The target is Prp from Mycoplasmoides genitalium, a cysteine protease involved in ribosomal protein processing. The binding site is a largely helical face bordered by loops and strand residues, and the binder is a helical miniprotein of 79 residues.

Target sequence: MIKINISQNFLVAKGHALFAEKGKDIVCAAISGIIFGGVAWFEPDKIEFTENKLVPSIALKLIDPTPNVAVAFSVITVQLKAIANSYPNHIVINEESYE

Starting binder sequence: MDEATRTLLELFLAAQLALENGTVPVLVKALRRVKKRLVASARKKGSEKTVKFREKMFDRAIEEVKESDEDYSEEELEQ

The two are predicted to dock like this:
Amino acid sequence: MIKINISQNFLVAKGHALFAEKGKDIVCAAISGIIFGGVAWFEPDKIEFTENKLVPSIALKLIDPTPNVAVAFSVITVQLKAIANSYPNHIVINEESYE
Amino acid sequence: MDEATRTLLELFLAAQLALENGTVPVLVKALRRVKKRLVASARKKGSEKTVKFREKMFDRAIEEVKESDEDYSEEELEQ
């Protein structure tokens, strides 16, 4: 199972299924492709992207996002939510306000 | 439709096709196509930092996706 926490400018994805393992199911593969492929769109000085191999997890943080960067982030999160709605046993998303 | 939206939707549609078909090659091919396009764009702007970042991240995405089906050969994935 992959667990994702999303806020306005921040995404954390956790779980061994997010990372390359033999026999990784196709739903988890799709999620990994969207996250890592989507992150590649950003300019590296506009984000902080970190990985913690012990959890394991990744974190994406937007640094003072412009409207265009915020829209790109929302496209990624909408895609993840659509998969979570269809595959609730593979992925769970919690949304938070940055309050 | 701006570049970010078009590019990310291209990946989303490929992911949906992979899920519907139960197989990863369509998503791998989309990641490679988008990688080529975005790396070329970064090179035109002269941003070597962005070139290296996009190469690293797209290669990571392809690696993670390919591990879901280790029985596919490189020839099958390159069609």

All structures and changes in binding described here come from computation, and none has been measured. Each mutant is built on and compared with the template, meaning the best design up to that point.

In the starting model, binder helix 1 runs across target Ile26, Ile34, Gln79 and Ile83. Helix 3 lies along target Phe36, Ala40 and Glu43, while helix 2 makes lighter contact at Ile26 and Trp41.

## Mutant 1: L38I + F58W

L38I + F58W gives a large predicted loss. Binder Leu38 rests against target Trp41, a contact that isoleucine does not hold. Trp58 covers target Gly37 and Ala40 as Phe58 does, so its larger ring finds no new partner, and the salt bridge from binder Arg54 to target Glu43 disappears. The bulkier ring may lift helix 3 off this flat patch, though the loss at Trp41 could matter as much.

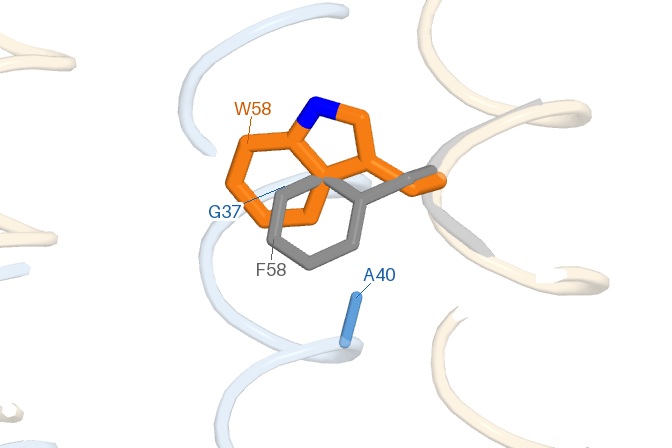
F58W beside target Gly37 and Ala40, with the old side chain gray, the new one orange and target residues blue. Only one of the repeated predictions is pictured each time, with dashes for its possible hydrogen bonds; the text counts only contacts that most of the models share.

## Mutant 2: A61L + S68Q

A61L + S68Q is predicted to bind much more weakly. Binder Ala61 touches target Phe36, and leucine extends to Ser32 and Gly33 as well. Position 68 trades target Lys24 for Ala29. Farther away, binder Leu8 loses its backbone hydrogen bond with target Gln79, and the Arg54 salt bridge breaks. The longer side chains may act as wedges where the helices need to sit close.

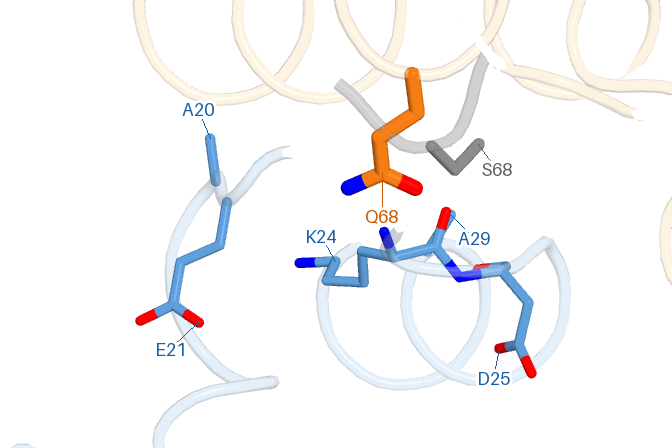
S68Q with target Ala20, Lys24, Asp25 and Ala29.

## Mutant 3: F12Y + L31F

F12Y + L31F is a poorer predicted binder. Binder Tyr12 keeps phenylalanine's contacts with target Gln79 and Ala82 and adds Ile83. Phe31 lies against target Gly33, which Leu31 only grazes. These additions do not explain the loss, although crowding at the glycine is possible, and binder Arg60 now sits near the like-charged target Lys53.

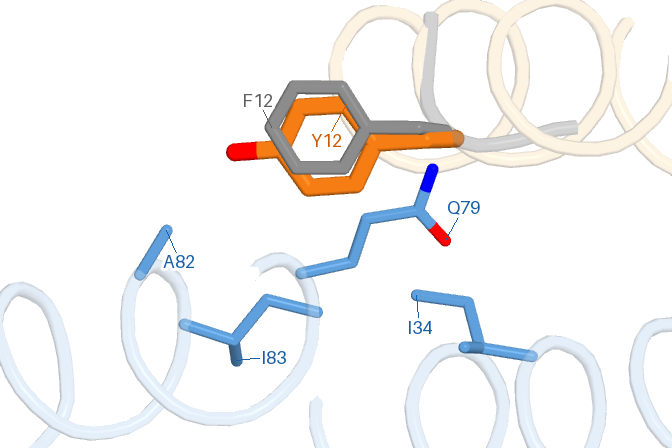
F12Y with target Ile34, Gln79, Ala82 and Ile83.

## Mutant 4: A61G + S68A

A61G + S68A brings a predicted gain. Binder Gly61 all but gives up alanine's contact with target Phe36. Position 68 leaves target Lys24, settles against Ala29 and forms a backbone-to-backbone hydrogen bond with Asp25. Elsewhere, binder Phe12 reaches target Ile83, Ala15 reaches Ala30, and the backbone of Gly22 hydrogen-bonds to Lys24, although binder Glu64 loses its salt bridge to that lysine.

Set beside mutant 2, this suggests that small residues let the binder seat more closely. Both mutations enter the template.

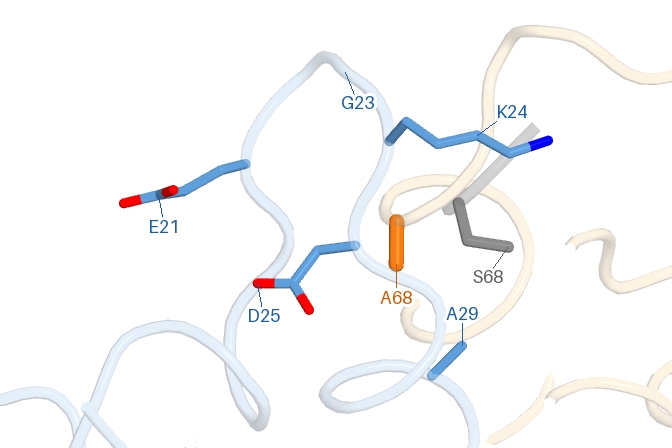
S68A with target Gly23, Lys24, Asp25 and Ala29.

## Mutant 5: F12H + L27W

F12H + L27W is predicted to be very harmful. Binder Phe12 spans target Gln79, Ala82 and Ile83, whereas the smaller, more polar histidine retains only Gln79. Trp27 presses on target Gly33 and Ile34, where Leu27 merely brushes nearby Ala29 and Ala30. Binder Ala15, Gly22 and Leu31 each lose a contact. Both reduced nonpolar cover and added bulk are plausible causes.

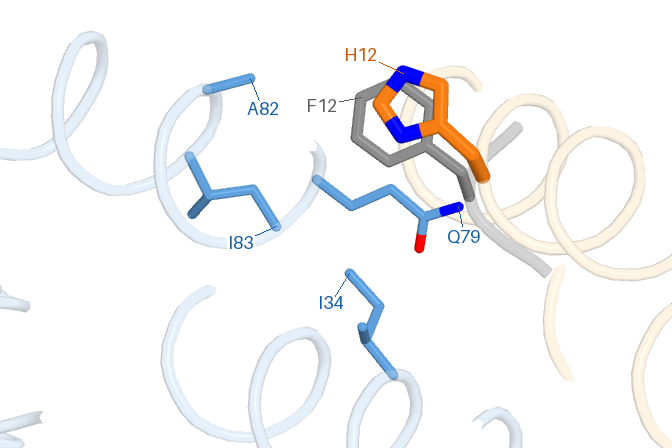
F12H with target Gln79, Ala82 and Ile83.

## Mutant 6: L19R + S47N

L19R + S47N produces a large predicted loss. Binder Leu19 fills a hydrophobic patch of target Ile26, Val27, Ala30, Ile83 and Tyr87. Arginine keeps most of these neighbours but loses Ile26, and it brings a charge with no acidic partner. Binder loop position 47 goes from no stable contact to a glancing one with target Glu43, so the arginine is the likelier cause.

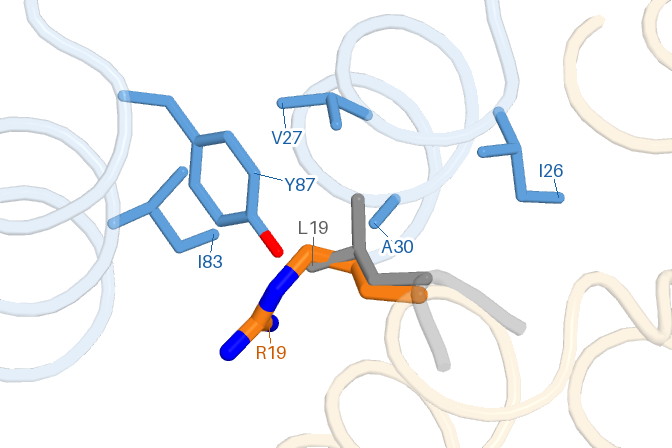
L19R among target Ile26, Val27, Ala30, Ile83 and Tyr87.

## Mutant 7: E3I + L19M

E3I + L19M is predicted to bind more weakly. Binder Glu3 only skims target Trp41, and isoleucine makes no lasting contact. Met19 stays nonpolar but, like arginine, misses target Ile26, while binder Ala15 loses target Ala30. Leucine's branched shape may fit this patch better than a flexible, unbranched chain.

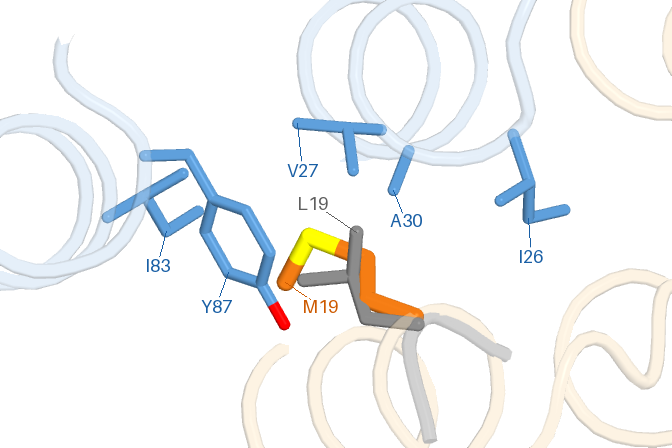
L19M among target Ile26, Val27, Ala30, Ile83 and Tyr87.

## Mutant 8: F12M + L19K

F12M + L19K is a far poorer predicted binder. Binder Met12 keeps target Gln79 but exchanges Ala82 and Ile83 for Val75. Lys19 retains only Tyr87 of leucine's patch, probably because its charge is costly to bury. Binder Leu8 also loses target Ile76 and its hydrogen bond with Gln79, suggesting that much of helix 1 loosens.

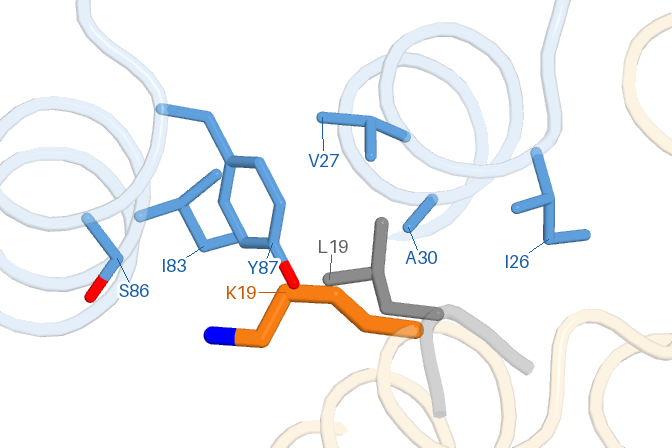
L19K with target Ile26, Val27, Ala30, Ile83 and Tyr87.

## Mutant 9: E67A + A68S

E67A + A68S is predicted to be harmless, with no clear benefit, and the template stays. Shortening binder Glu67 weakens its contact with target Ala20. Ser68 preserves both the backbone hydrogen bond to target Asp25 and the contact with Ala29. That arrangement therefore does not require alanine, and either small residue appears to fit.

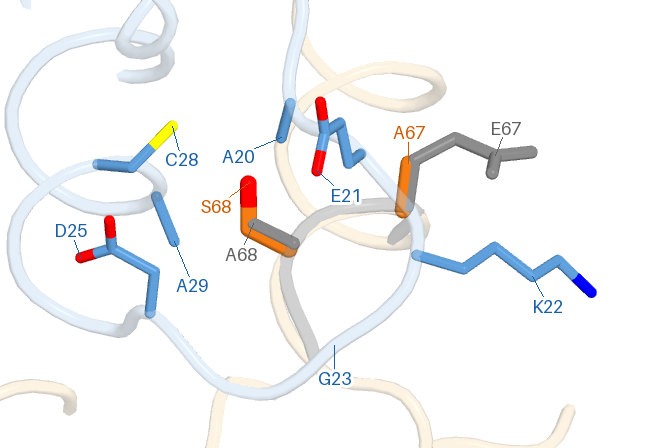
E67A + A68S with target Ala20, Glu21, Gly23, Asp25 and Ala29.

## Mutant 10: R54Y + A68P

R54Y + A68P leads to a large predicted loss. Binder Arg54 hydrogen-bonds to the backbone of target Ala40 and Trp41 and forms a salt bridge with Glu43. Tyrosine keeps only a nonpolar contact with Ala40. Pro68 loses target Asp25 and Ala29 and just grazes Lys22, perhaps because proline, lacking an amide hydrogen, distorts the end of helix 3. Each mutation removes polar contacts, so their shares cannot be separated.

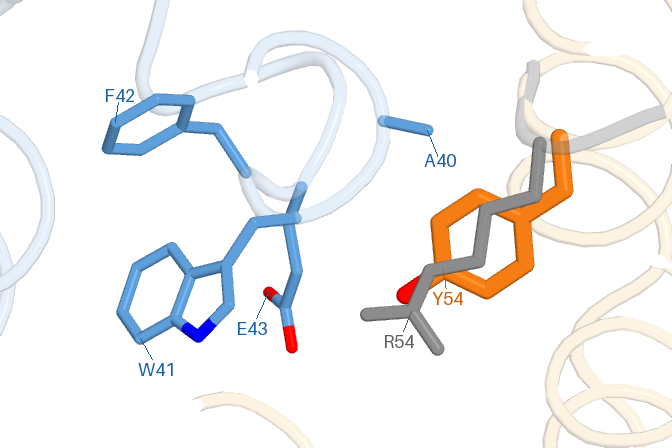
R54Y with target Ala40, Trp41 and Glu43.

## Mutant 11: L8A + M57L

L8A + M57L leaves predicted binding about the same and is not carried forward. Binder Ala8 gives up leucine's contacts with target Ala72, Val75 and Ile76 but keeps the backbone hydrogen bond with Gln79. Leu57 covers target Val39, Ala40 and Phe49 just as methionine does. The Leu8 side chain may matter less than its contacts suggest, unless Leu57 compensates.

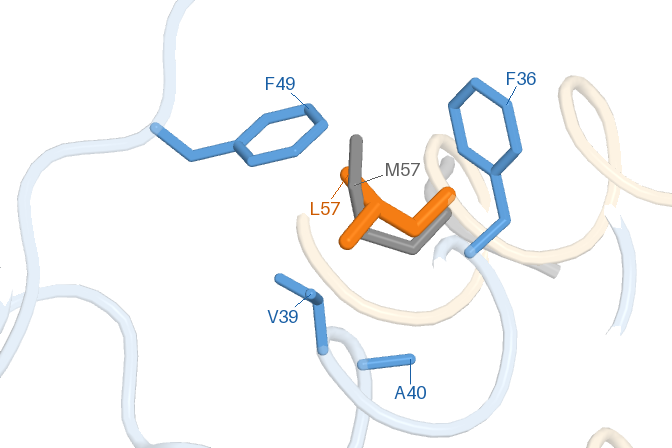
M57L with target Phe36, Val39, Ala40 and Phe49.

## Mutant 12: T23N + E64L

T23N + E64L is neutral in the prediction, so the template is unchanged. Binder Glu64 touches target Phe19 and hydrogen-bonds to the Ala20 backbone, but it also lies near the like-charged Glu51. Leucine gives up the hydrogen bond, removes the repulsion and adds contacts with target Ser32 and Phe36. Asn23 loses threonine's faint contact with target Lys24 and Ile26, and binder Asp69 loses its salt bridge to Lys24. These effects may cancel.

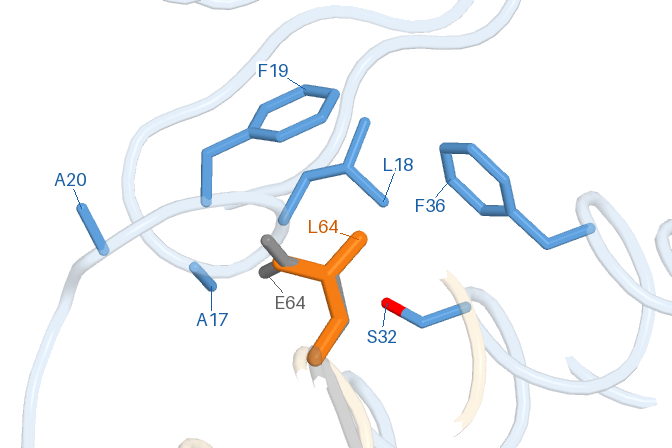
E64L with target Phe19, Ala20, Ser32 and Phe36.

## Mutant 13: A18D + E64Q

A18D + E64Q is predicted to be harmful. Binder Gln64 sheds the charge, keeps the hydrogen bond to target Ala20 and exchanges Phe19 for Ser32. Binder Ala18 lightly touches target Ile26, while aspartate has no steady partner, and Ala15, Gly22 and Leu31 each lose a contact with the target. A carboxylate beside this hydrophobic patch may unsettle the end of helix 1.

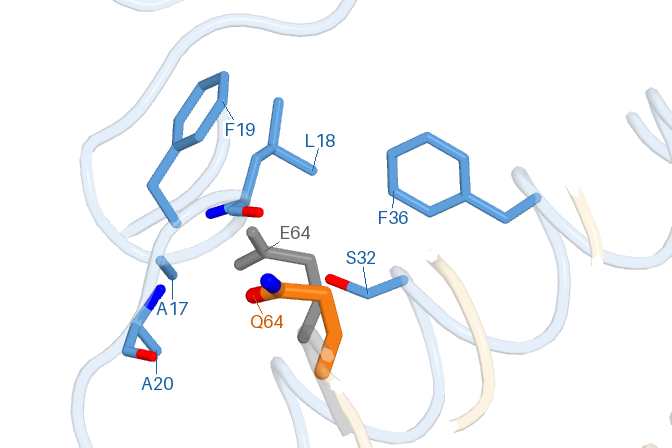
E64Q with target Phe19, Ala20, Ser32 and Phe36.

## Mutant 14: L31I + L38E

L31I + L38E gives a predicted loss. Binder Leu31 lies against target Gly33 and Leu38 against Trp41, and both replacements make only marginal contact. Isoleucine branches nearer the backbone, which may limit its reach, and glutamate is a poor match for a nonpolar ring face. As in mutant 1, weaker cover of Trp41 accompanies a poorer prediction.

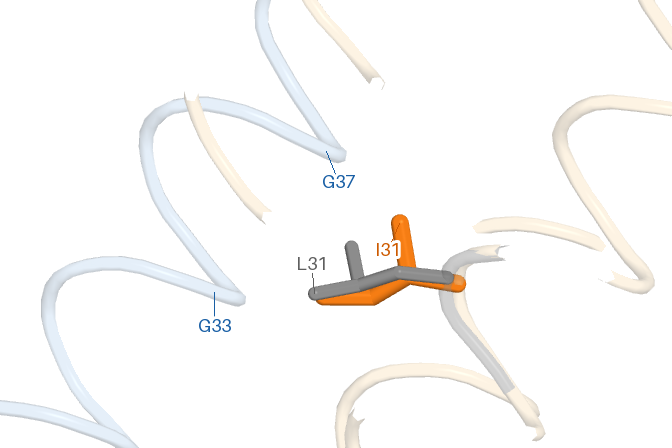
L31I with target Gly33 and Gly37.

## Mutant 15: E3R + L8V

E3R + L8V is a poorer predicted binder. Binder Arg3 loses glutamate's slight contact with target Trp41, and binder Leu38 also comes away from that ring. Val8 still touches target Val75, Ile76 and Gln79, but loses Ala72 and the backbone hydrogen bond. Since alanine is tolerated in mutant 11, smaller size alone is an unlikely explanation. The missing hydrogen bond, valine's low helix propensity or the charge reversal could contribute.

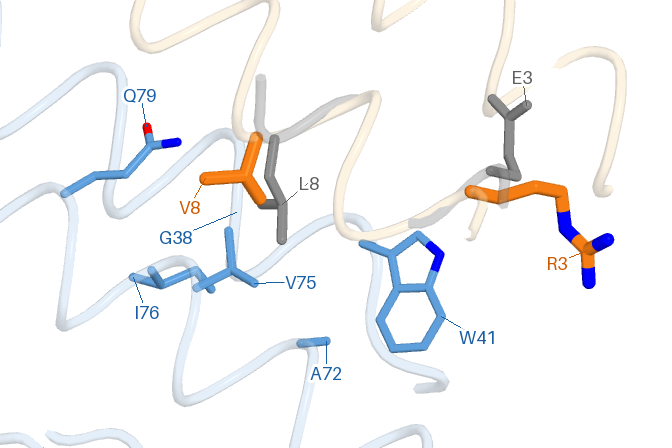
E3R + L8V with target Trp41, Ala72, Val75, Ile76 and Gln79.

## Mutant 16: F12Y + E64L

F12Y + E64L is predicted to bind more tightly. Binder Tyr12 keeps phenylalanine's contacts with target Gln79, Ala82 and Ile83. Leu64 leaves target Phe19 and Ala20 for Ser32 and Phe36, and removes the negative charge near Glu51. Both mutations enter the template.

Neither is tested alone, but their earlier appearances suggest that L31F is the liability in mutant 3 and that T23N may mask a benefit in mutant 12. The present pair could also depend on each other or on the mutations already in the template.

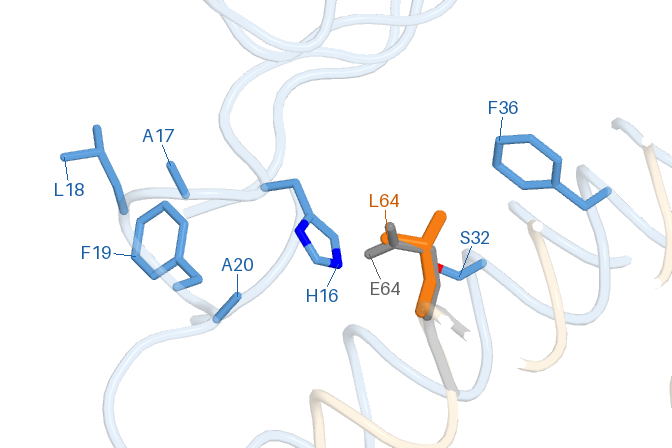
E64L with target Phe19, Ala20, Ser32 and Phe36.

## The resulting design

The best design overall is mutant 16, which carries F12Y + A61G + E64L + S68A. It is a much better predicted binder than the start, and its interface is modelled with confidence.

Final binder sequence: MDEATRTLLELYLAAQLALENGTVPVLVKALRRVKKRLVASARKKGSEKTVKFREKMFDRGIELVKEADEDYSEEELEQ

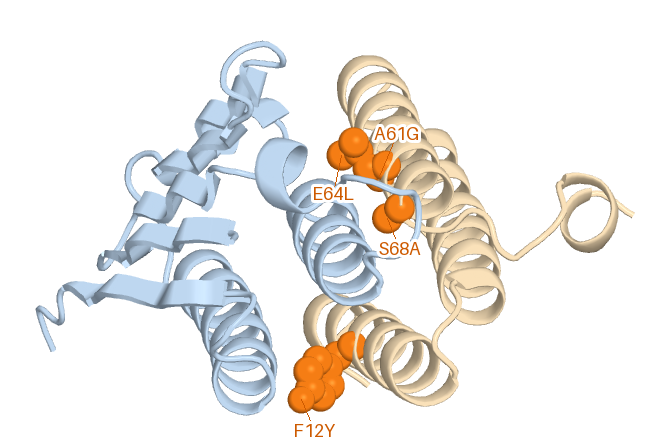
The final complex, with the target pale blue, the binder pale orange and side chains that differ from the start as orange spheres.

## What the predictions favor

On binder helix 1, the predictions favor Leu19 in the hydrophobic patch around target Ile26 and Ile83, and phenylalanine or tyrosine at position 12 over target Gln79, Ala82 and Ile83. Position 8 accepts leucine or alanine, both of which keep the backbone hydrogen bond with Gln79. On helix 2, leucine is favored at position 31 against target Gly33 and at position 38 against Trp41.

On binder helix 3, Arg54 supplies a polar anchor to target Glu43 and the neighbouring backbone. Phe53, which is never varied, joins Phe58 and methionine or leucine at 57 in covering the surface around target Ala40. The favored combination further along is glycine at 61, leucine at 64 against target Ser32 and Phe36, and alanine or serine at 68 beside target Asp25 and Ala29.

The predictions disfavor charge at binder positions 18, 19 and 38, proline at 68, and added bulk at 27, 31, 58, 61 and 68, which face small target residues. Because every mutant carries a pair of mutations, these individual preferences remain inferences.